# Minibinder mutations against a LysR family transcriptional regulator

The target was a LysR family transcriptional regulator from Gammaproteobacteria.

Target sequence: MLCFRKYPSTTAMQCFETAARHLSFTKAAQELHMTQSAVSKQVAQLEDLLQLQLFERSSQSLYLTPVGKKFYIEIENILKQIELSTIDVMAHGAETETLNLVSHPTFCARWLVPALKGFGKANPTLKFILI

Starting binder: HPPPQPKYPPIYLAVRIELDGEVKYVIFEIWEYEDFVRISAYLNGVKVEVLISYKELEENDGAKIIQDALQSLFDEVIALQ

Co-folded model of the target and the binder:
Amino acid sequence: MLCFRKYPSTTAMQCFETAARHLSFTKAAQELHMTQSAVSKQVAQLEDLLQLQLFERSSQSLYLTPVGKKFYIEIENILKQIELSTIDVMAHGAETETLNLVSHPTFCARWLVPALKGFGKANPTLKFILI
Amino acid sequence: HPPPQPKYPPIYLAVRIELDGEVKYVIFEIWEYEDFVRISAYLNGVKVEVLISYKELEENDGAKIIQDALQSLFDEVIALQ
């Protein structure tokens, strides 16, 4: 007997979350490095799974439906939990402390690195990893 | 009006702790925006966070402010367990 589960793919969840956050399939596509048509297709497949509309159009604007707003909060939470679980596993595997500061040079050099030295001194038994 | 856009991808800091005999990680998430930074701490589904303006960091001992924020969020997220 075939067991069926009703849950979206991670790609569909990401497309929906990003499109909902921007209220724009075009901006979501840019952020996700996808075409607008691919994002739209993922959202449409998700709406078909749910048998509900998550978005509506009003004139020239895109909006979330009431169920779309509820689902956005839930999907954002789910995606955050996947991300945090991934980071937690990576932290368990880390043996050496490395600093990956490629995108935050001024904030990190001026404030974060000195703050971490002070935090480490105040908490000498703690081990921390920048990811 | 639209939400502010972050300037950079987030920084993640994982701090190893022992809770009830188990190894856990407090995960800090740091987002930089145009005028402020957001620091969040997560443990076991609990989130605490603070917003700190760049003006406050620049006009004061910004490193100490960030250090105190990290310590306060760390203590708070653990206390809520």
């Amino acid at each position: 007997m075939l067991c069926f589960r009703k849950y979206p793919s991670t790609t569909a969840m990401q497309c929906f979350e990003t499109a909902a956050r921007h209220l724009s399939f075009t901006k979501a596509a840019q952020e996700l490095h996808m075409t607008q048509s691919a994002v739209s297709k993922q959202v449409a497949q998700l709406e078909d799974l749910l048998q509900l509309q998550l978005f509506e159009r009003s004139s020239q604007s895109l909006y979330l439906t009431p169920v779309g707003k509820k689902f956005y909060i839930e999907i954002e939470n789910i995606l955050k939990q996947i991300e945090l679980s991934t980071i937690d596993v990576m932290a368990h595997g880390a043996e050496t402390e490395t600093l990956n500061l490629v995108s935050h040079p001024t904030f990190c050099a001026r404030w974060l690195v000195p703050a971490l030295k002070g935090f480490g001194k105040a908490n000498p038994t703690l081990k921390f990893i920048l990811i | 009006h639209p939400p502010p856009q972050p300037k950079y991808p987030p920084i993640y800091l994982a701090v190893r702790i022992e809770l009830d005999g188990e190894v856990k990680y407090v995960i800090f998430e740091i987002w930089e925006y145009e005028d402020f930074v957001r620091i969040s701490a997560y443990l076991n589904g609990v989130k605490v966070e603070v917003l700190i303006s760049y003006k406050e960091l620049e006009e004061n001992d910004g490193a100490k402010i960030i250090q105190d924020a990290l310590q306060s969020l760390f203590d708070e997220v653990i206390a809520l367990q």

All structures and binding changes described here were predicted by computer, not measured.

## Step 1: Y to N at position 25

This mutation in the binder's second strand was predicted to improve binding. The tyrosine had rested against target A91 and H92 and hydrogen-bonded to the A91 backbone. Asparagine instead bonded to target D88, suggesting that a short polar side chain suited this acidic spot. The variant became the baseline.

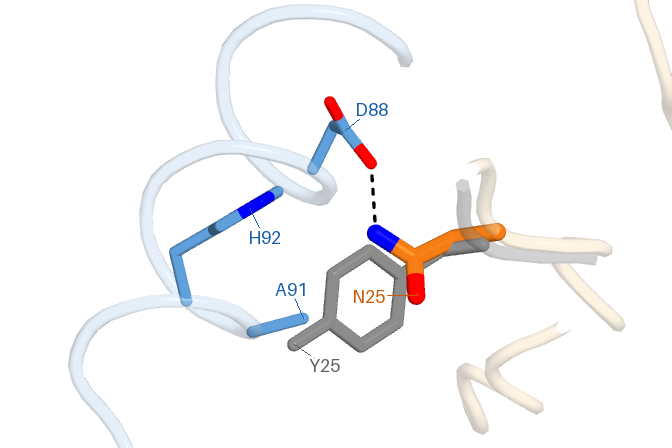
Y to N at binder position 25 near target D88, A91 and H92, with the old side chain gray, the new one orange and target residues blue. These views use one predicted model apiece and draw its polar contacts as dashes; some don't hold up in repeat predictions, and the text doesn't count them.

## Step 2: Y to E at position 8, P to Y at 9, L to Y at 13, E to W at 32

Together, these mutations left predicted binding about the same. Binder E8 hydrogen-bonded to the backbone of target H104, Y9 grazed target S103, and W32 kept the glutamate's neighbors, target H104 and F107. In the first strand, Y13 exchanged target F128 for L116. Gains and losses may have balanced, and the baseline stood.

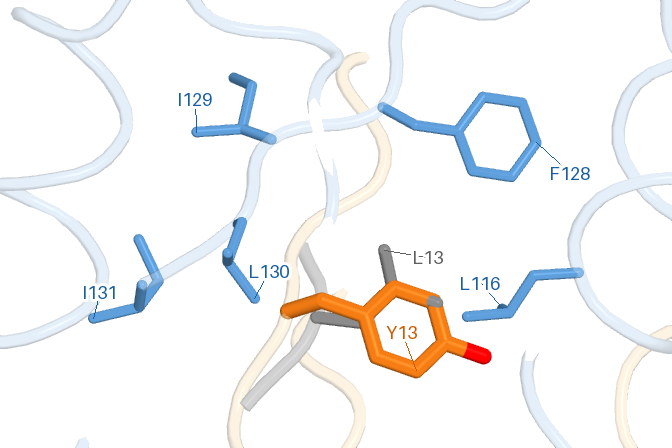
L to Y at binder position 13, with target L116, F128 and L130.

## Step 3: E to R at position 58

Reversing this charge in the binder's first helix made little predicted difference. Both side chains lay against target W111, so that contact seemed indifferent to charge. The mutation was not kept.

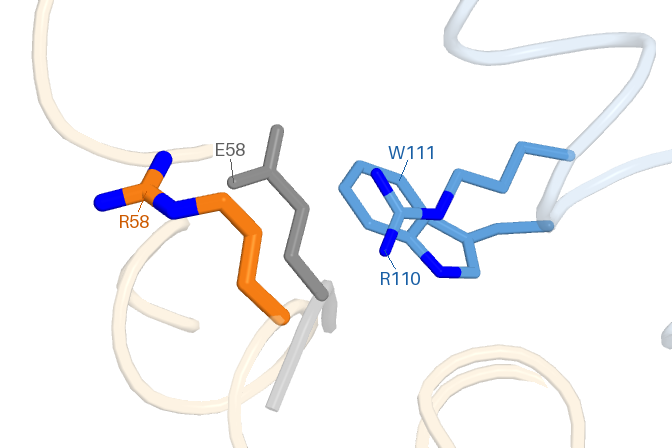
E to R at binder position 58, with target R110 and W111.

## Step 4: Q to K at position 5, K to E at 24, G to N at 45, Y to I at 54

This variant was predicted to bind about as well as the baseline and was set aside. Binder I54 preserved the tyrosine's contact with target W111, and loop residue N45 added a hydrogen bond to target Q81. Binder K5 lost a faint contact with target H22, while position 24 made no lasting contact in either form.

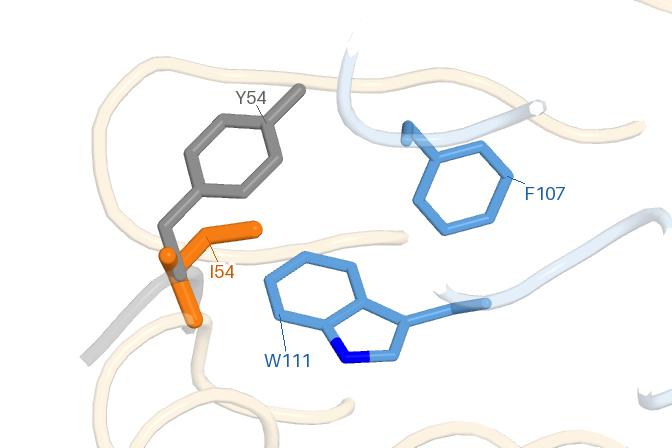
Y to I at binder position 54, with target F107 and W111.

## Step 5: V to E at position 23, E to I at 29, Q to T at 71

Better binding was predicted, and all three mutations entered the baseline. In the second strand, binder E29 had formed a salt bridge with target K80 but also sat near the like charge of target E83. Isoleucine only brushed these residues and target L84, so relief of repulsion may have outweighed the lost bridge. Binder T71 gave up a hydrogen bond to target N123, and position 23 stayed out of contact. No mutation could be credited individually.

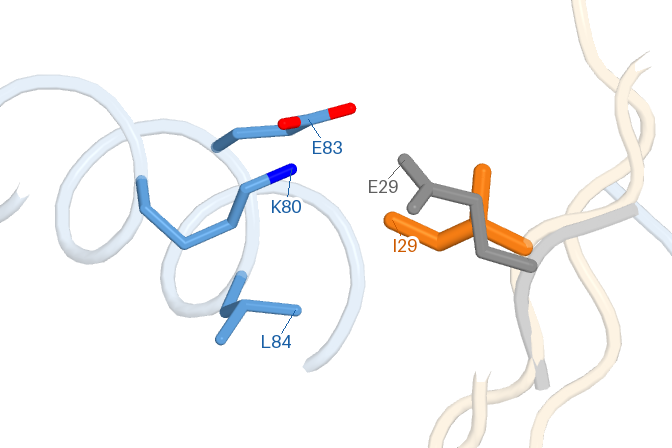
E to I at binder position 29, with target K80, E83 and L84.

## Step 6: Y to R at position 8, W to L at 31, E to R at 58

The combination was predicted to bind better and became the baseline. Like the tyrosine, binder loop residue R8 leaned on target H104, but it also hydrogen-bonded to the backbone of target S103. Binder Q5 gained a bond to target E31, while binder position 31 made no lasting contact before or after. Binder R58, still against target W111, had been neutral alone, which hinted that the other mutations mattered more.

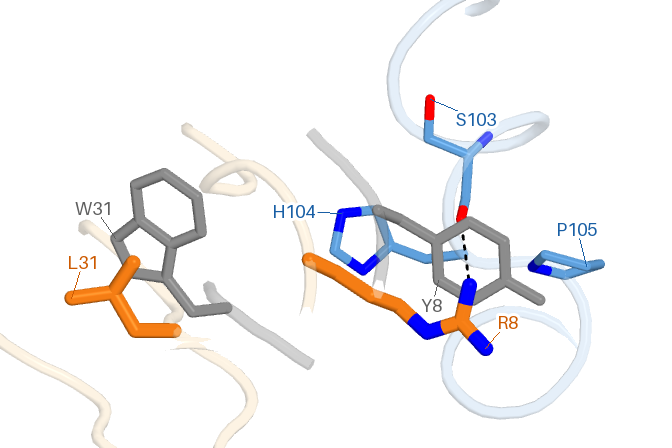
Y to R at binder position 8 and W to L at 31, with target S103, H104 and P105.

## Step 7: Y to W at position 12, I to N at 27, Q to S at 67

Predicted binding became far worse, and the set was dropped. The complex could not be modelled reliably, leaving only the old contacts as clues. Binder Y12 had hydrogen-bonded to target E83, I27 had covered target L84 and I87, and Q67 had reached target A115, G118 and F119. Disturbing any of these sites could have been costly.

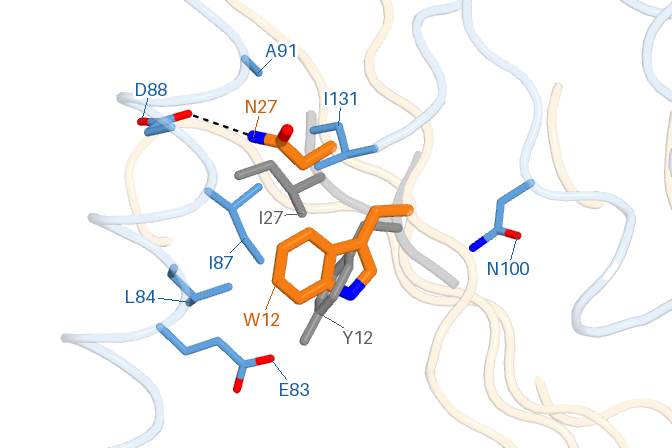
Y to W at binder position 12 and I to N at 27, with target E83, L84, I87 and I131.

## Step 8: Y to F at position 54

Removing the hydroxyl had no clear effect on predicted binding. Binder F54 touched target F107 as well as W111, but binder I11 lost its contact with F107 and binder E32 its bond to target H104, perhaps offsetting the gain. The baseline retained tyrosine.

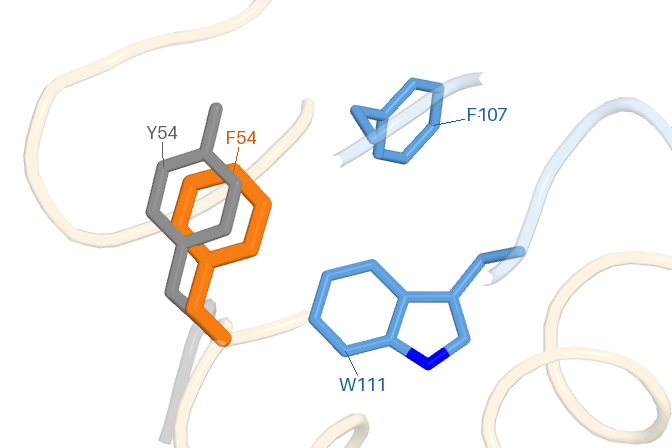
Y to F at binder position 54, with target F107 and W111.

## Step 9: V to I at position 46

The prediction was essentially unchanged, as was the baseline. Neither side chain in the binder's fourth strand made lasting contact with the target, so the extra carbon probably had little to offer.

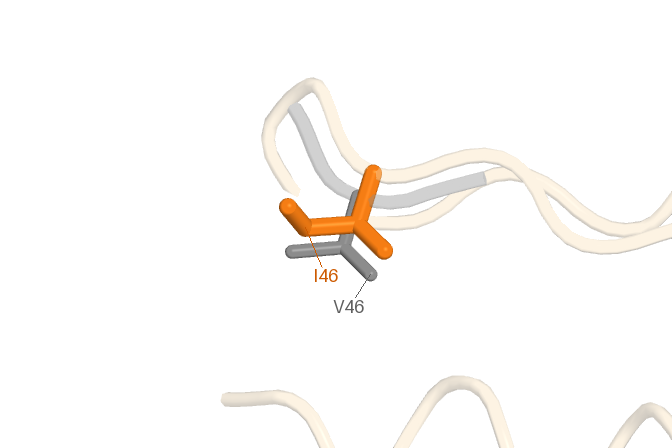
V to I at binder position 46, with no target residue close enough to draw.

## Step 10: I to S at position 11, A to D at 14, V to Y at 15

These first-strand mutations were predicted to bind far worse and were discarded. No dependable binding arrangement emerged. Binder I11 had nestled against target H104, F107 and L112, A14 had paired backbones with target I129, and V15 had touched target L126 and F128. Lost hydrophobic contact, added charge or added bulk might each have upset the pairing of the strands.

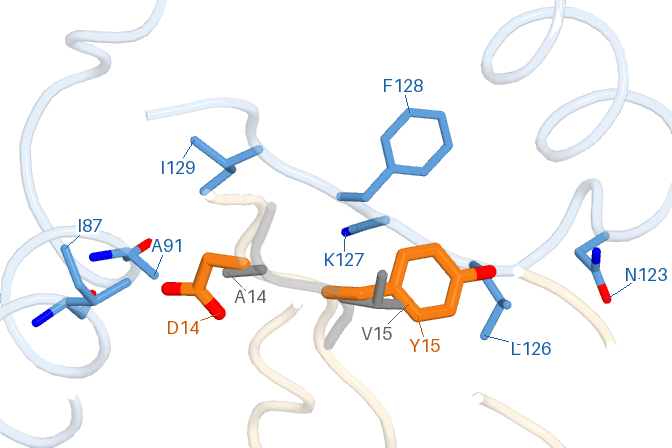
V to Y at binder position 15 and A to D at 14, overlaid on the earlier design's pose, with target L126, F128 and I129.

## Step 11: R to T at position 16, Y to F at 54, F to L at 74, D to E at 75

Predicted binding improved, and all four mutations were carried forward. Binder T16 lost the arginine's hydrogen bond to target A91 but kept its backbone pairing with target K127. Threonine favors strands and may have steadied that pairing. Binder F54, neutral alone, again reached target F107 and W111. In the second helix, L74 only grazed target F119 and L126, and E75 made no lasting contact. Binder N25 also gained a bond to target H92, though the source of the improvement remained unresolved.

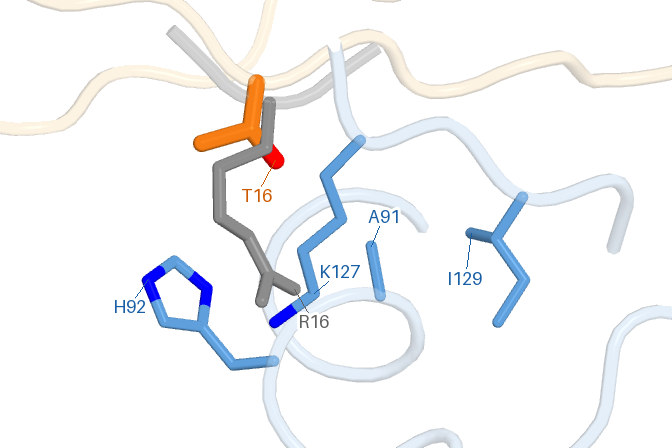
R to T at binder position 16, with target A91, H92, K127 and I129.

## Step 12: I to F at position 27

This single mutation was predicted to bind far worse and was rejected. Binder F27 kept the contacts with target L84 and I87 and added D88, while neighboring binder N25 lost its bond to target H92. The ring may have fitted poorly against the target helix despite touching more of it.

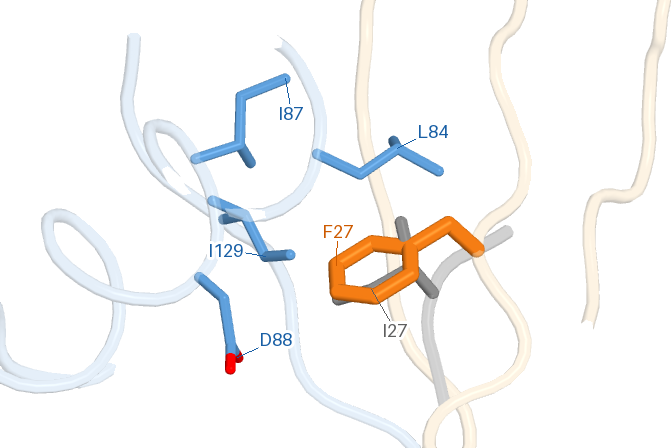
I to F at binder position 27, with target L84, I87 and D88.

## Step 13: R to H at position 8, I to A at 29, L to E at 57

A large loss of binding was predicted, so the baseline stayed. Binder H8 reproduced the arginine's contacts with target S103 and H104, but A29 lost its light touch on the target. Binder E57 left target W111, and binder F54 and R58 lost contacts with target F107 and W111, respectively. Placing a charge beside this aromatic patch was a plausible, unproven cause.

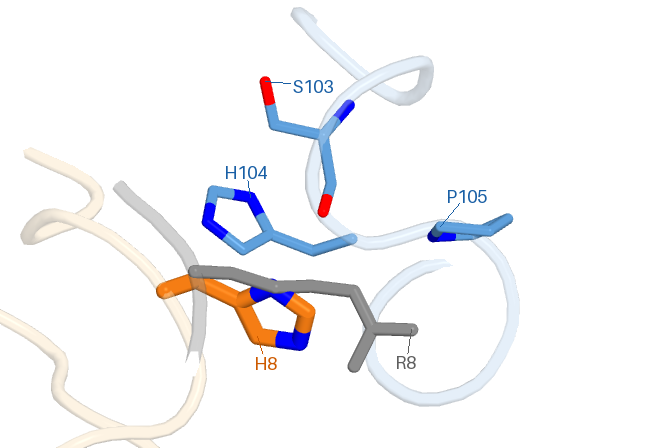
R to H at binder position 8, with target S103, H104 and P105.

## Step 14: Q to I at position 5, L to K at 13, L to A at 70, L to V at 74

The variant was predicted to bind far worse and was abandoned. Its placement on the target was uncertain. Binder Q5 had hydrogen-bonded to target R21, L13 had sat among target L116, F128 and L130, and L70 and L74 had bordered target F119. A lysine among hydrophobic groups and smaller side chains on the second helix could both have hurt.

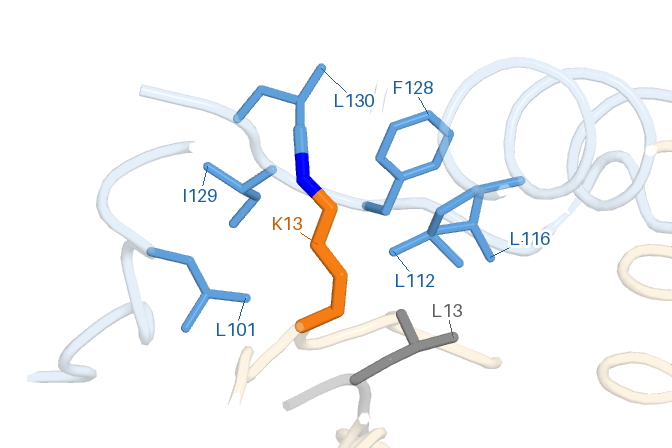
L to K at binder position 13, with target L116, F128 and L130.

## Step 15: I to V at position 17, N to Y at 25, G to P at 62

With these mutations, predicted binding fell steeply, and none was kept. Binder V17 lost a faint contact with target L126, and P62 pressed against target W111. Binder Y25 traded the asparagine's bonds to target D88 and H92 for contacts with A91, H92 and K127. Binder Y12 switched its backbone partner from target I131 to I129, suggesting that the strand had slipped.

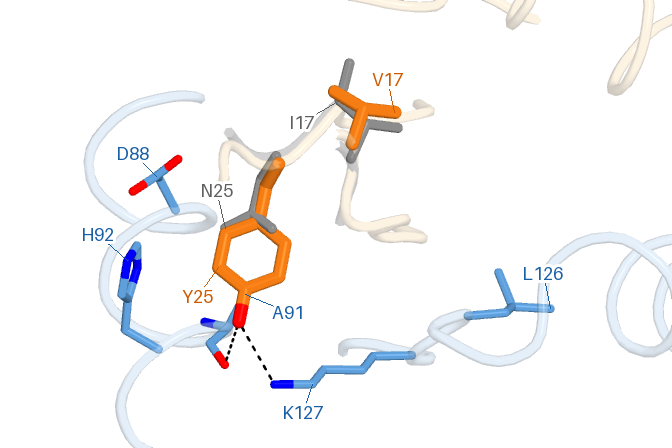
N to Y at binder position 25 and I to V at 17, with target D88, H92, L126 and K127.

## Step 16: F to D at position 54, L to M at 57, R to L at 58

This reworking of the first helix was predicted to bind worse and was not adopted. Binder D54 lost target F107 and W111, and M57 also left W111. Binder L58 stayed on that ring and added a backbone hydrogen bond, apparently too little to replace the lost hydrophobic cover.

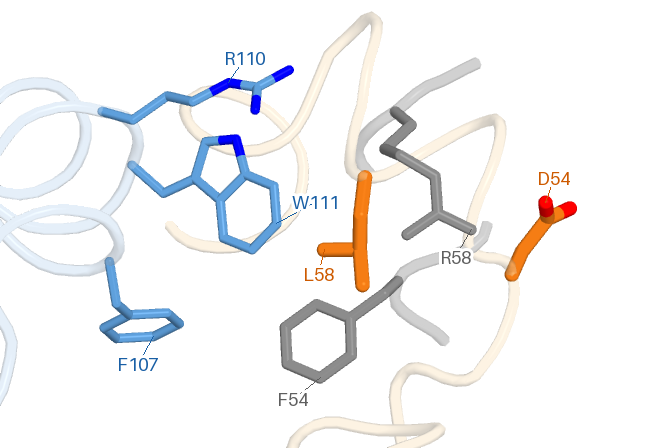
R to L at binder position 58 and F to D at 54, with target F107, R110 and W111.

## Step 17: I to V at position 27

Removing just one carbon made predicted binding far worse, and isoleucine was retained. Binder V27 still touched target L84 and I87, but binder Y12 again switched from target I131 to I129, displacing binder A14. Since phenylalanine had also fared badly, position 27 seemed to need a close match in shape.

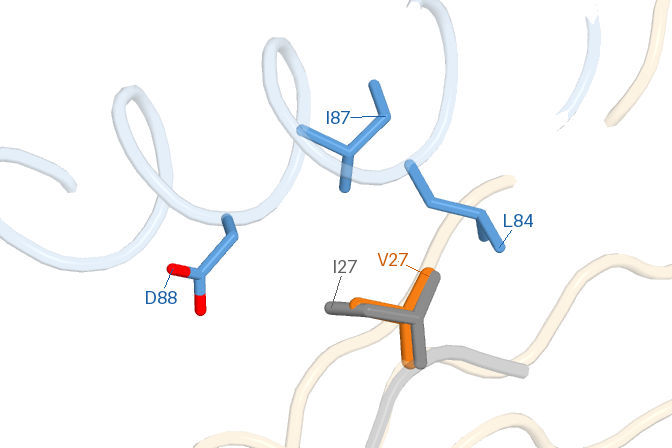
I to V at binder position 27, with target L84, I87 and D88.

## The resulting design

The best design was the baseline from step 11, which combined the mutations of steps 1, 5, 6 and 11. It was predicted to bind far better than the starting binder, with a confidently modelled interface.

Final binder: HPPPQPKRPPIYLAVTIELDGEEKNVIFIILEYEDFVRISAYLNGVKVEVLISFKELRENDGAKIIQDALTSLLEEVIALQ

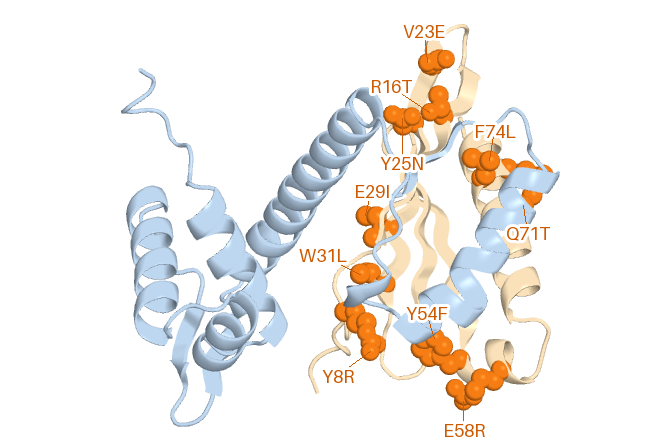
The final complex, with the target pale blue, the binder pale orange and side chains that differed from the start as orange spheres.

## What the predictions favored

The predictions favored backbone pairing of binder positions 12, 14 and 16 with target I131, I129 and K127, supported by hydrophobic side chains at binder 11, 13 and 15. Against the adjacent target helix, they favored isoleucine at binder 27 and asparagine at 25, with binder Y12 bonded to target E83.

The preferred design also covered target F107 and W111 with hydrophobic residues at binder 54, 57 and 66, and met target F119 with binder Q67 and L70. Arginine at binder 8 and isoleucine at 29 appeared in improved combinations, while position 58 tolerated either charge.

The clearest thing to avoid was resizing binder I27. Combinations that put charges at binder 13, 14, 54 or 57, or shifted the strand pairing, were also predicted to bind worse, although their individual mutations were not isolated.